Designing a helical minibinder for a fungal EthD domain

The site on this EthD domain-containing protein from Polyporaceae poses a problem of mixed chemistry. Its helices and loops place aromatic and aliphatic side chains next to lysine, arginine and glutamate, so a binder has to cover nonpolar surface without leaving a charge cut off from water or a partner.

Target sequence: MSAAATPTSKTAPDFRKDRVRVCGLMAKKQGVTDEEFSRHWREVHGPLFEGMEITKKNILLYEQHHYITAFDEGVAALGFDVVQYRGIAVFEAQSYEKIFEVFQSEEYKRIVLPDEANFIERSKTGFVAGDIVTFLKK

Starting minibinder, 79 residues: MTEEQRIAKRLEASREQLQSMLESLETKVPRARRRATGEEARKYVAQAAEVLEGQIEAARRYIAELERELREARRRSRS

All structures and binding effects described here are computed, and none comes from a laboratory measurement.

On the binder's first helix, Ala13, Glu16, Gln17 and Met21 face target Lys29, Leu113, Ala117 and Arg122. Its second helix runs past target Phe100 and Phe103 toward Lys109 and Pro114. Each mutant is built from, and compared with, the best design so far, called the template.

Mutant 1. The model suggests that Ala13Leu/Ala48Leu/Gln55Leu/Ala58Asp leaves affinity for the target far lower than before. No reliable binding arrangement emerges, so only the old contacts offer clues. Binder Gln55 hydrogen-bonds to target Arg122 and the backbone of target Phe103, which a leucine side chain cannot do. The other changes add bulk or charge near target Ala117, Phe100 and Lys109, and any of them could contribute.

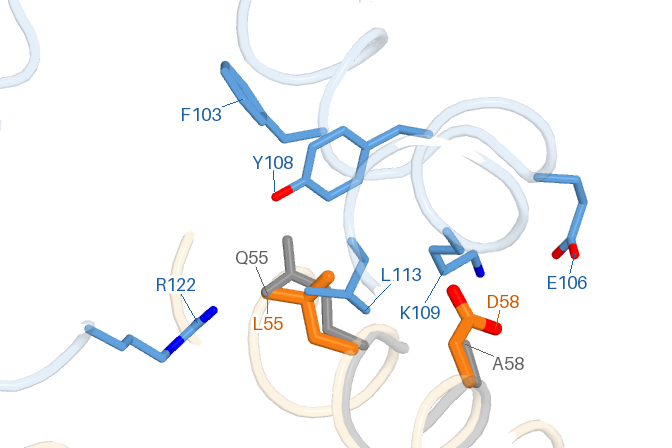
Gln55Leu/Ala58Asp laid onto the template's pose near target Phe103, Lys109 and Arg122, with old side chains gray, new ones orange and target residues blue. In every panel, a dashed line is a polar contact in that particular model; only those that persist from model to model count as bonds in the text.

Mutant 2. Predicted affinity class for Ala13Lys/Ser14Trp/Glu16Gln/Ser20Glu: severely compromised. The binder can no longer be placed with confidence. In the template, binder Glu16 forms a salt bridge with target Lys29. Neutralizing it while adding a lysine one turn away may replace attraction with repulsion, though the two serine replacements could also matter.

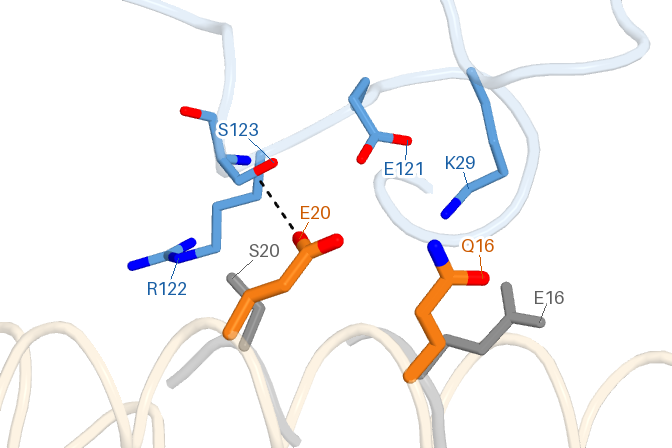
Ser20Glu and Glu16Gln, with target Lys29, Glu121, Arg122 and Ser123.

Mutant 3. Against the target, Ser20Met/Met21Glu/Glu50Val/Gln55Arg makes for a much worse predicted binder. Binder Met21 and Gln55 both meet target Arg122 in the template, and both now become charged. An arginine at position 55 might repel that residue, but the modelled complex is too uncertain to show it.

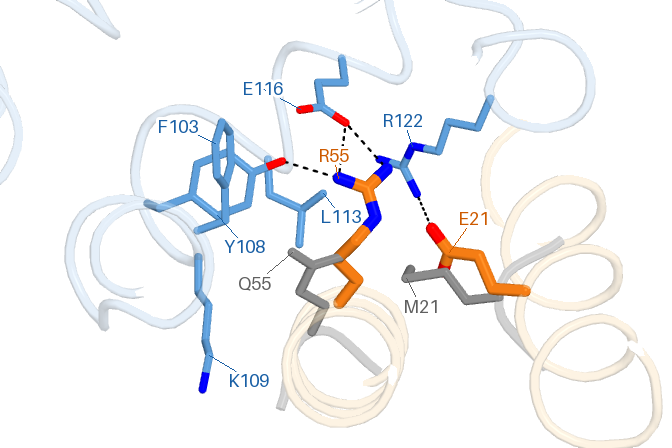
Gln55Arg and Met21Glu, with target Phe103, Leu113 and Arg122.

Mutant 4. Incorporating Ala13Lys/Gln17Glu is expected to reduce affinity sharply. Binder Gln17 lies against target Leu113 and Ala117 and hydrogen-bonds to the leucine's backbone. Glutamate has a similar shape, but cannot donate that bond and is costly to strip of water. With no dependable structure, and Lys13 added too, this explanation is tentative.

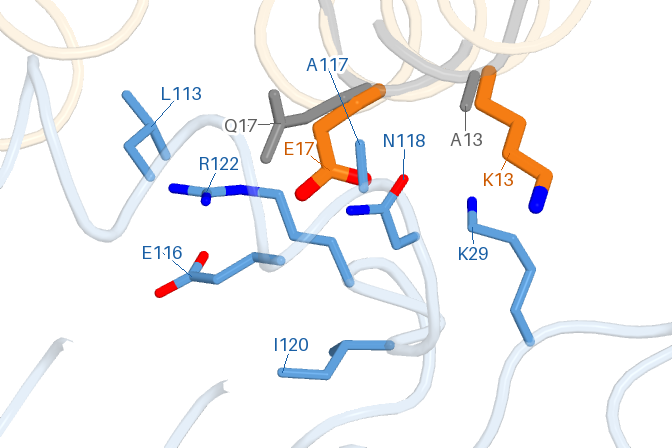
Gln17Glu and Ala13Lys, with target Lys29, Leu113, Glu116 and Ala117.

Mutant 5. The model suggests that Tyr44Val/Glu50Gln leaves affinity about where it was. Binder Tyr44 rests on target Phe100 and binder Glu50 grazes target Gln104, whereas neither replacement keeps a consistent contact. The salt bridge from binder Lys43 to target Glu97 also goes, so this end of the interface appears forgiving. The starting design remains the template.

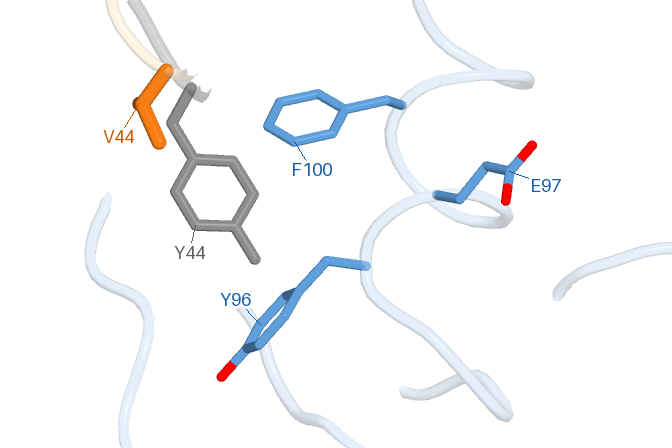
Tyr44Val, with target Tyr96, Glu97 and Phe100.

Mutant 6. For Gln17Lys/Glu50Gln, predicted affinity is badly compromised. The calculation finds no convincing complex. Since Glu50Gln is tolerated in the previous mutant, suspicion falls on Gln17Lys. A charged side chain at binder position 17 probably sits poorly against nonpolar target Leu113 and Ala117, which would also fit the result with glutamate.

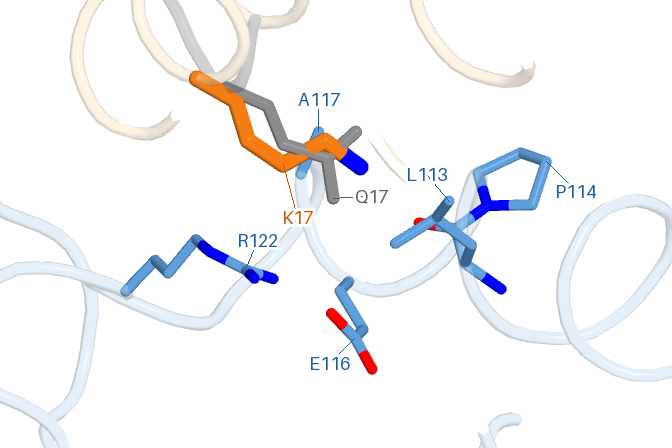
Gln17Lys, with target Leu113, Glu116, Ala117 and Arg122.

Mutant 7. Ala13Leu/Gln47Asn makes for a worse binder in the prediction. Binder Leu13 still touches target Ala117, and binder Asn47 still touches target Phe100. The larger residue at 13 finds no new partner, but the contacts do not explain the decline.

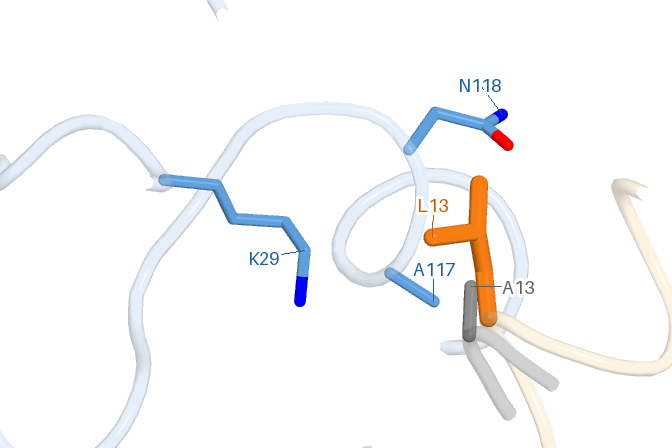
Ala13Leu, with target Lys29, Ala117 and Asn118.

Mutant 8. Incorporating Leu52Trp/Gln55Glu is predicted to reduce affinity greatly. Binder Glu55 gains a salt bridge with target Arg122, but gives up the hydrogen bond to the target Phe103 backbone and contact with target Tyr108. Binder Trp52, like the leucine, only brushes target Arg122. Elsewhere, binder Lys28 gains a bond to the target Ser123 backbone, while binder Gln17, Lys43 and Tyr44 lose contacts. A new salt bridge evidently need not pay for wider disruption.

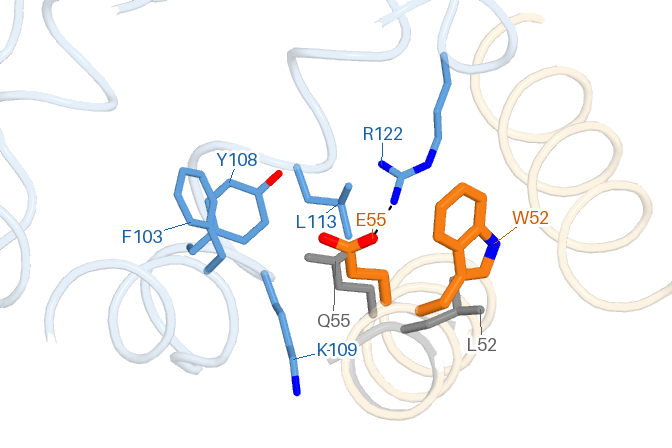
Gln55Glu and Leu52Trp, with target Phe103, Tyr108, Leu113 and Arg122.

Mutant 9. The model suggests that Gln17Tyr/Tyr44Phe leaves affinity higher than before. Binder Tyr17 keeps contact with target Leu113 and Ala117 and extends to Glu116, Ile120 and Arg122, exchanging the old backbone hydrogen bond for one to target Glu116. Binder Phe44 stays against target Phe100. The broad, neutral ring at 17 is the likelier source of the gain, although it is not tested alone. Binder Lys43 loses its salt bridge and binder Val51 its contact with target Phe103, yet this mutant becomes the template.

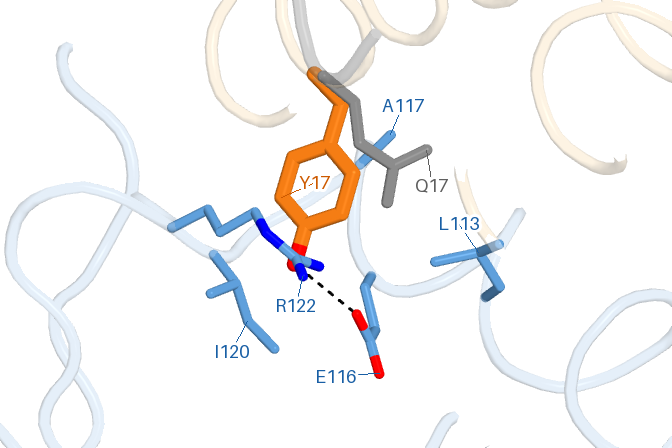
Gln17Tyr, with target Leu113, Glu116, Ala117, Ile120 and Arg122.

Mutant 10. Computed affinity class for Ala13Ile/Gln47Val: compromised. Binder Ile13 adds target Asn118 to the existing contact with Ala117, and binder Val47 remains on target Phe100. However, binder Tyr17 loses touch with target Leu113 and Ile120. A branched residue one turn away may disturb the ring's seating, though the change at 47 could share the blame.

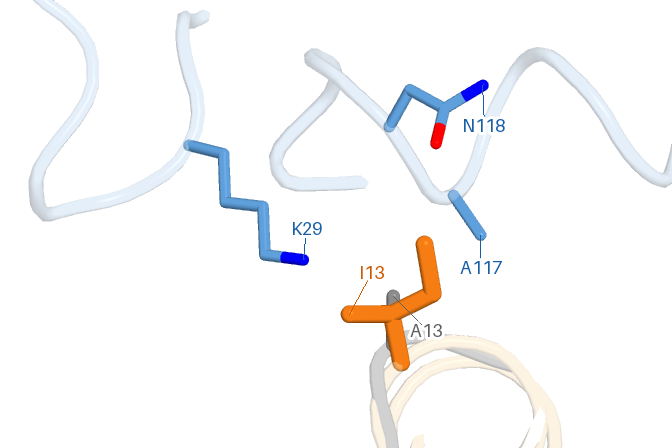
Ala13Ile, with target Lys29, Ala117 and Asn118.

Mutant 11. Against the target, Ala13Asn/Ala59Ser makes for a better predicted binder. Where alanine meets only target Ala117, binder Asn13 also reaches target Lys29 and Asn118. A compact, neutral amide plausibly suits these polar neighbors better than leucine, isoleucine or lysine. Binder position 59 has no lasting target contact before or after, though an indirect effect is possible. Both changes enter the template.

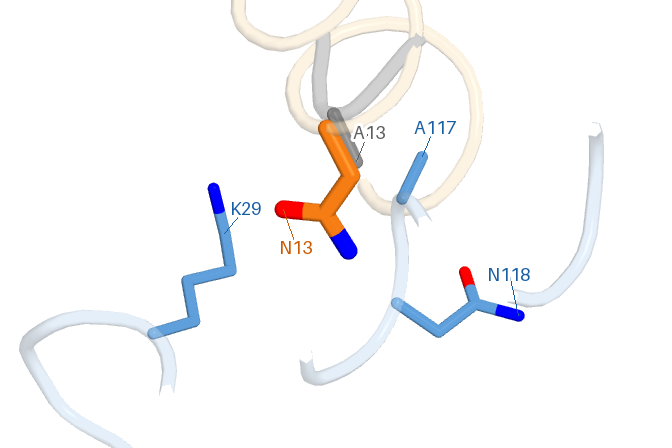
Ala13Asn, with target Lys29, Ala117 and Asn118.

Mutant 12. Incorporating Ser14Ala/Tyr62His is not expected to alter affinity appreciably. Binder Ala14 skims target Ala117 as serine does, and binder His62 takes over the tyrosine's contact with target Pro114. Either ring seems able to cover the proline. The template is kept as it is.

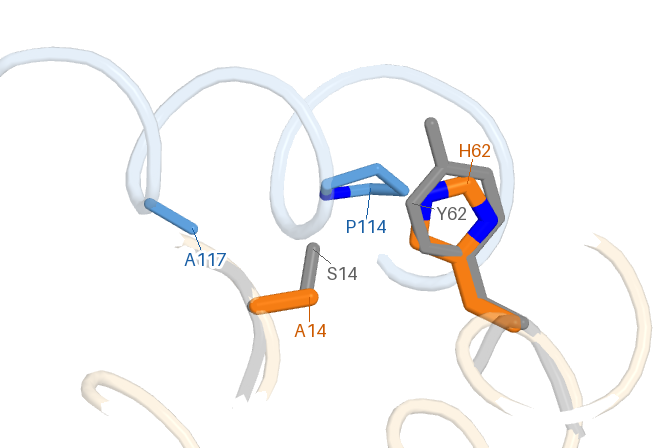
Tyr62His and Ser14Ala, with target Pro114 and Ala117.

Mutant 13. The model suggests that Tyr17Trp/Ser20Trp/Val51His/Leu52Tyr leaves affinity far lower. No trustworthy placement is found. In the template, binder Tyr17, Ser20 and, marginally, Leu52 all adjoin target Arg122, so enlarging them together may overcrowd it. Histidine also puts a polar ring where binder Val51 meets target Phe100 and Gln104.

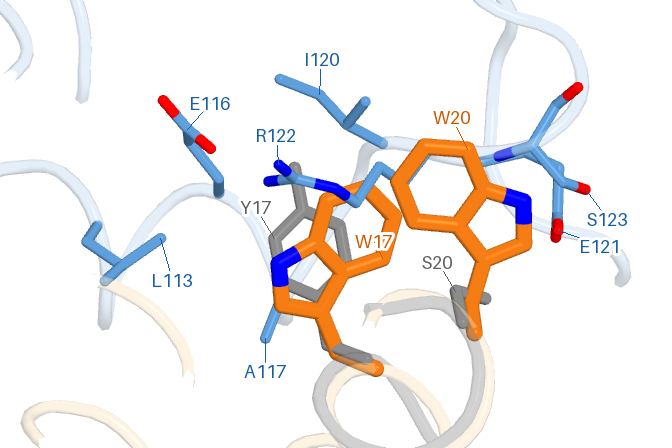
Tyr17Trp/Ser20Trp laid onto the template's pose, with target Glu116, Ile120 and Arg122.

Mutant 14. Predicted affinity class for Ser14Ala/Glu23Asp/Ala48Gly/Glu50Lys: improved. Binder Lys50 settles against target Gln104, where glutamate has no stable contact. Binder Ala14 and Gly48 remain marginal, and Asp23 stays off the target. Binder Phe44 now reaches target Tyr96 and binder Val51 regains target Phe103, while binder Gln55 leaves target Tyr108. This suggests a small repositioning of the second helix that cannot be assigned to any single change. All four are carried forward.

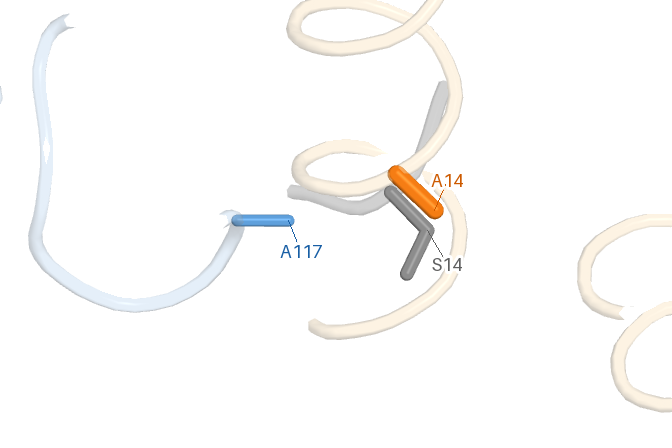
Ser14Ala, with target Ala117.

Mutant 15. Ala14Tyr/Val51Glu/Gln55Asn/Tyr62Ile makes for a far worse binder in the model. Binder Glu51 loses target Phe103, and the shorter Asn55 lacks the hydrogen bonds to target Phe103 and Arg122. Binder Ile62 only grazes target Pro114 and Lys109, and the salt bridge from binder Arg61 to target Glu106 breaks. Binder Tyr14 does reach target Pro114, and binder Ser20 and Ser24 bond to target Arg122, but these gains apparently cannot offset the losses along the second helix.

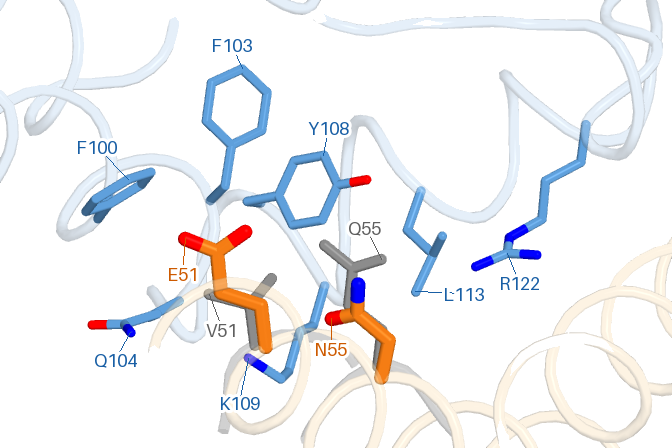
Gln55Asn and Val51Glu, with target Phe103, Gln104, Leu113 and Arg122.

Mutant 16. Incorporating Met21Gln/Gln55Ile has little effect on predicted affinity. Binder Gln21 stays against target Arg122. Binder Ile55 keeps contact with target Leu113 but loses the glutamine's hydrogen bonds, so those bonds are not indispensable. Nonpolar contact with the leucine, or a new hydrogen bond from binder Ser24 to target Arg122, may compensate. Neither change is retained.

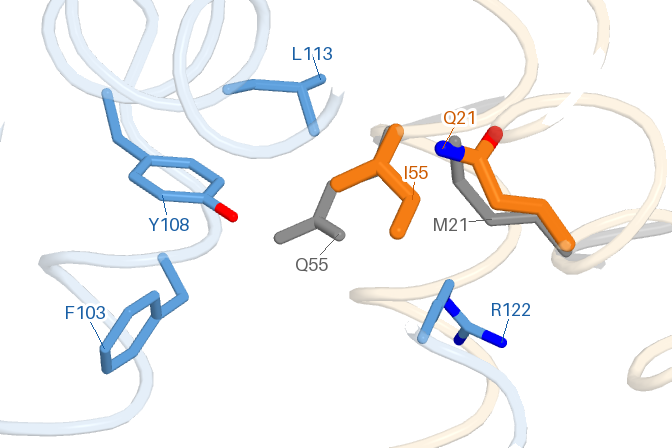
Gln55Ile and Met21Gln, with target Phe103, Leu113 and Arg122.

Mutant 17. The model suggests that Glu16Asp/Val51Ile leaves affinity roughly where it was. Binder Asp16 preserves the salt bridge with target Lys29. Binder Ile51 keeps target Phe103 and trades target Gln104 for Phe100. Both changes conserve the chemistry of their positions, which probably explains the tie, and the template stands.

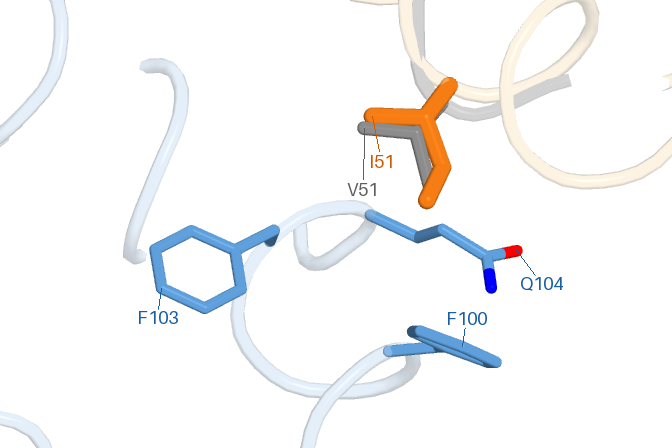
Val51Ile, with target Phe100, Phe103 and Gln104.

The best design overall is mutant 14, which carries Ala13Asn/Ser14Ala/Gln17Tyr/Glu23Asp/Tyr44Phe/Ala48Gly/Glu50Lys/Ala59Ser relative to the start. It is predicted to bind far better than the starting design, and its interface is modelled with confidence.

Final sequence: MTEEQRIAKRLENAREYLQSMLDSLETKVPRARRRATGEEARKFVAQGAKVLEGQIEASRRYIAELERELREARRRSRS

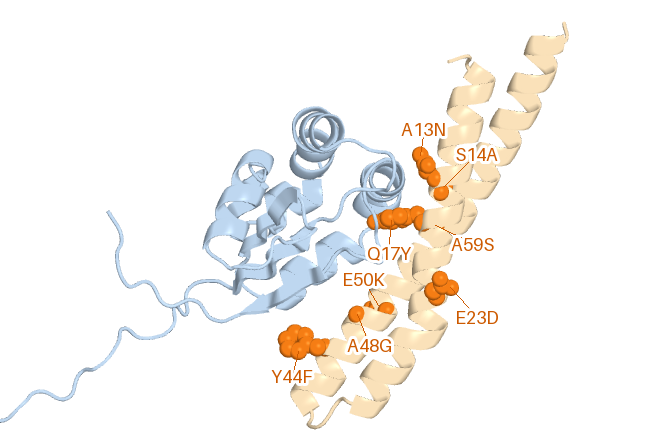
The final complex, with the target pale blue, the binder pale orange and side chains that differ from the start as orange spheres.

On the binder's first helix, the predictions favor tyrosine at 17, spanning the target surface from Leu113 to Arg122 and hydrogen-bonding to target Glu116. They also favor a small polar residue, asparagine, at 13, an acid of either length at 16 for target Lys29, and uncharged residues of modest bulk at 20 and 21 beside target Arg122.

On the second helix, they favor valine or isoleucine at 51 against the target's phenylalanines, and glutamine at 55 against target Leu113, with isoleucine tolerated there alongside binder Gln21. The best design also pairs binder Lys50 with target Gln104, binder Arg61 with target Glu106, and a ring at binder position 62 with target Pro114. Binder Phe44 and Gln47 cover target Phe100; position 44 appears flexible, whereas both mutants that replace Gln47 fare worse.

The predictions disfavor mutants with a charge at binder position 13, 17, 21, 51 or 55, a large aliphatic residue at 13, or several bulky rings around target Arg122. Because every mutant combines changes, these preferences are inferences, best supported where different mutants point the same way.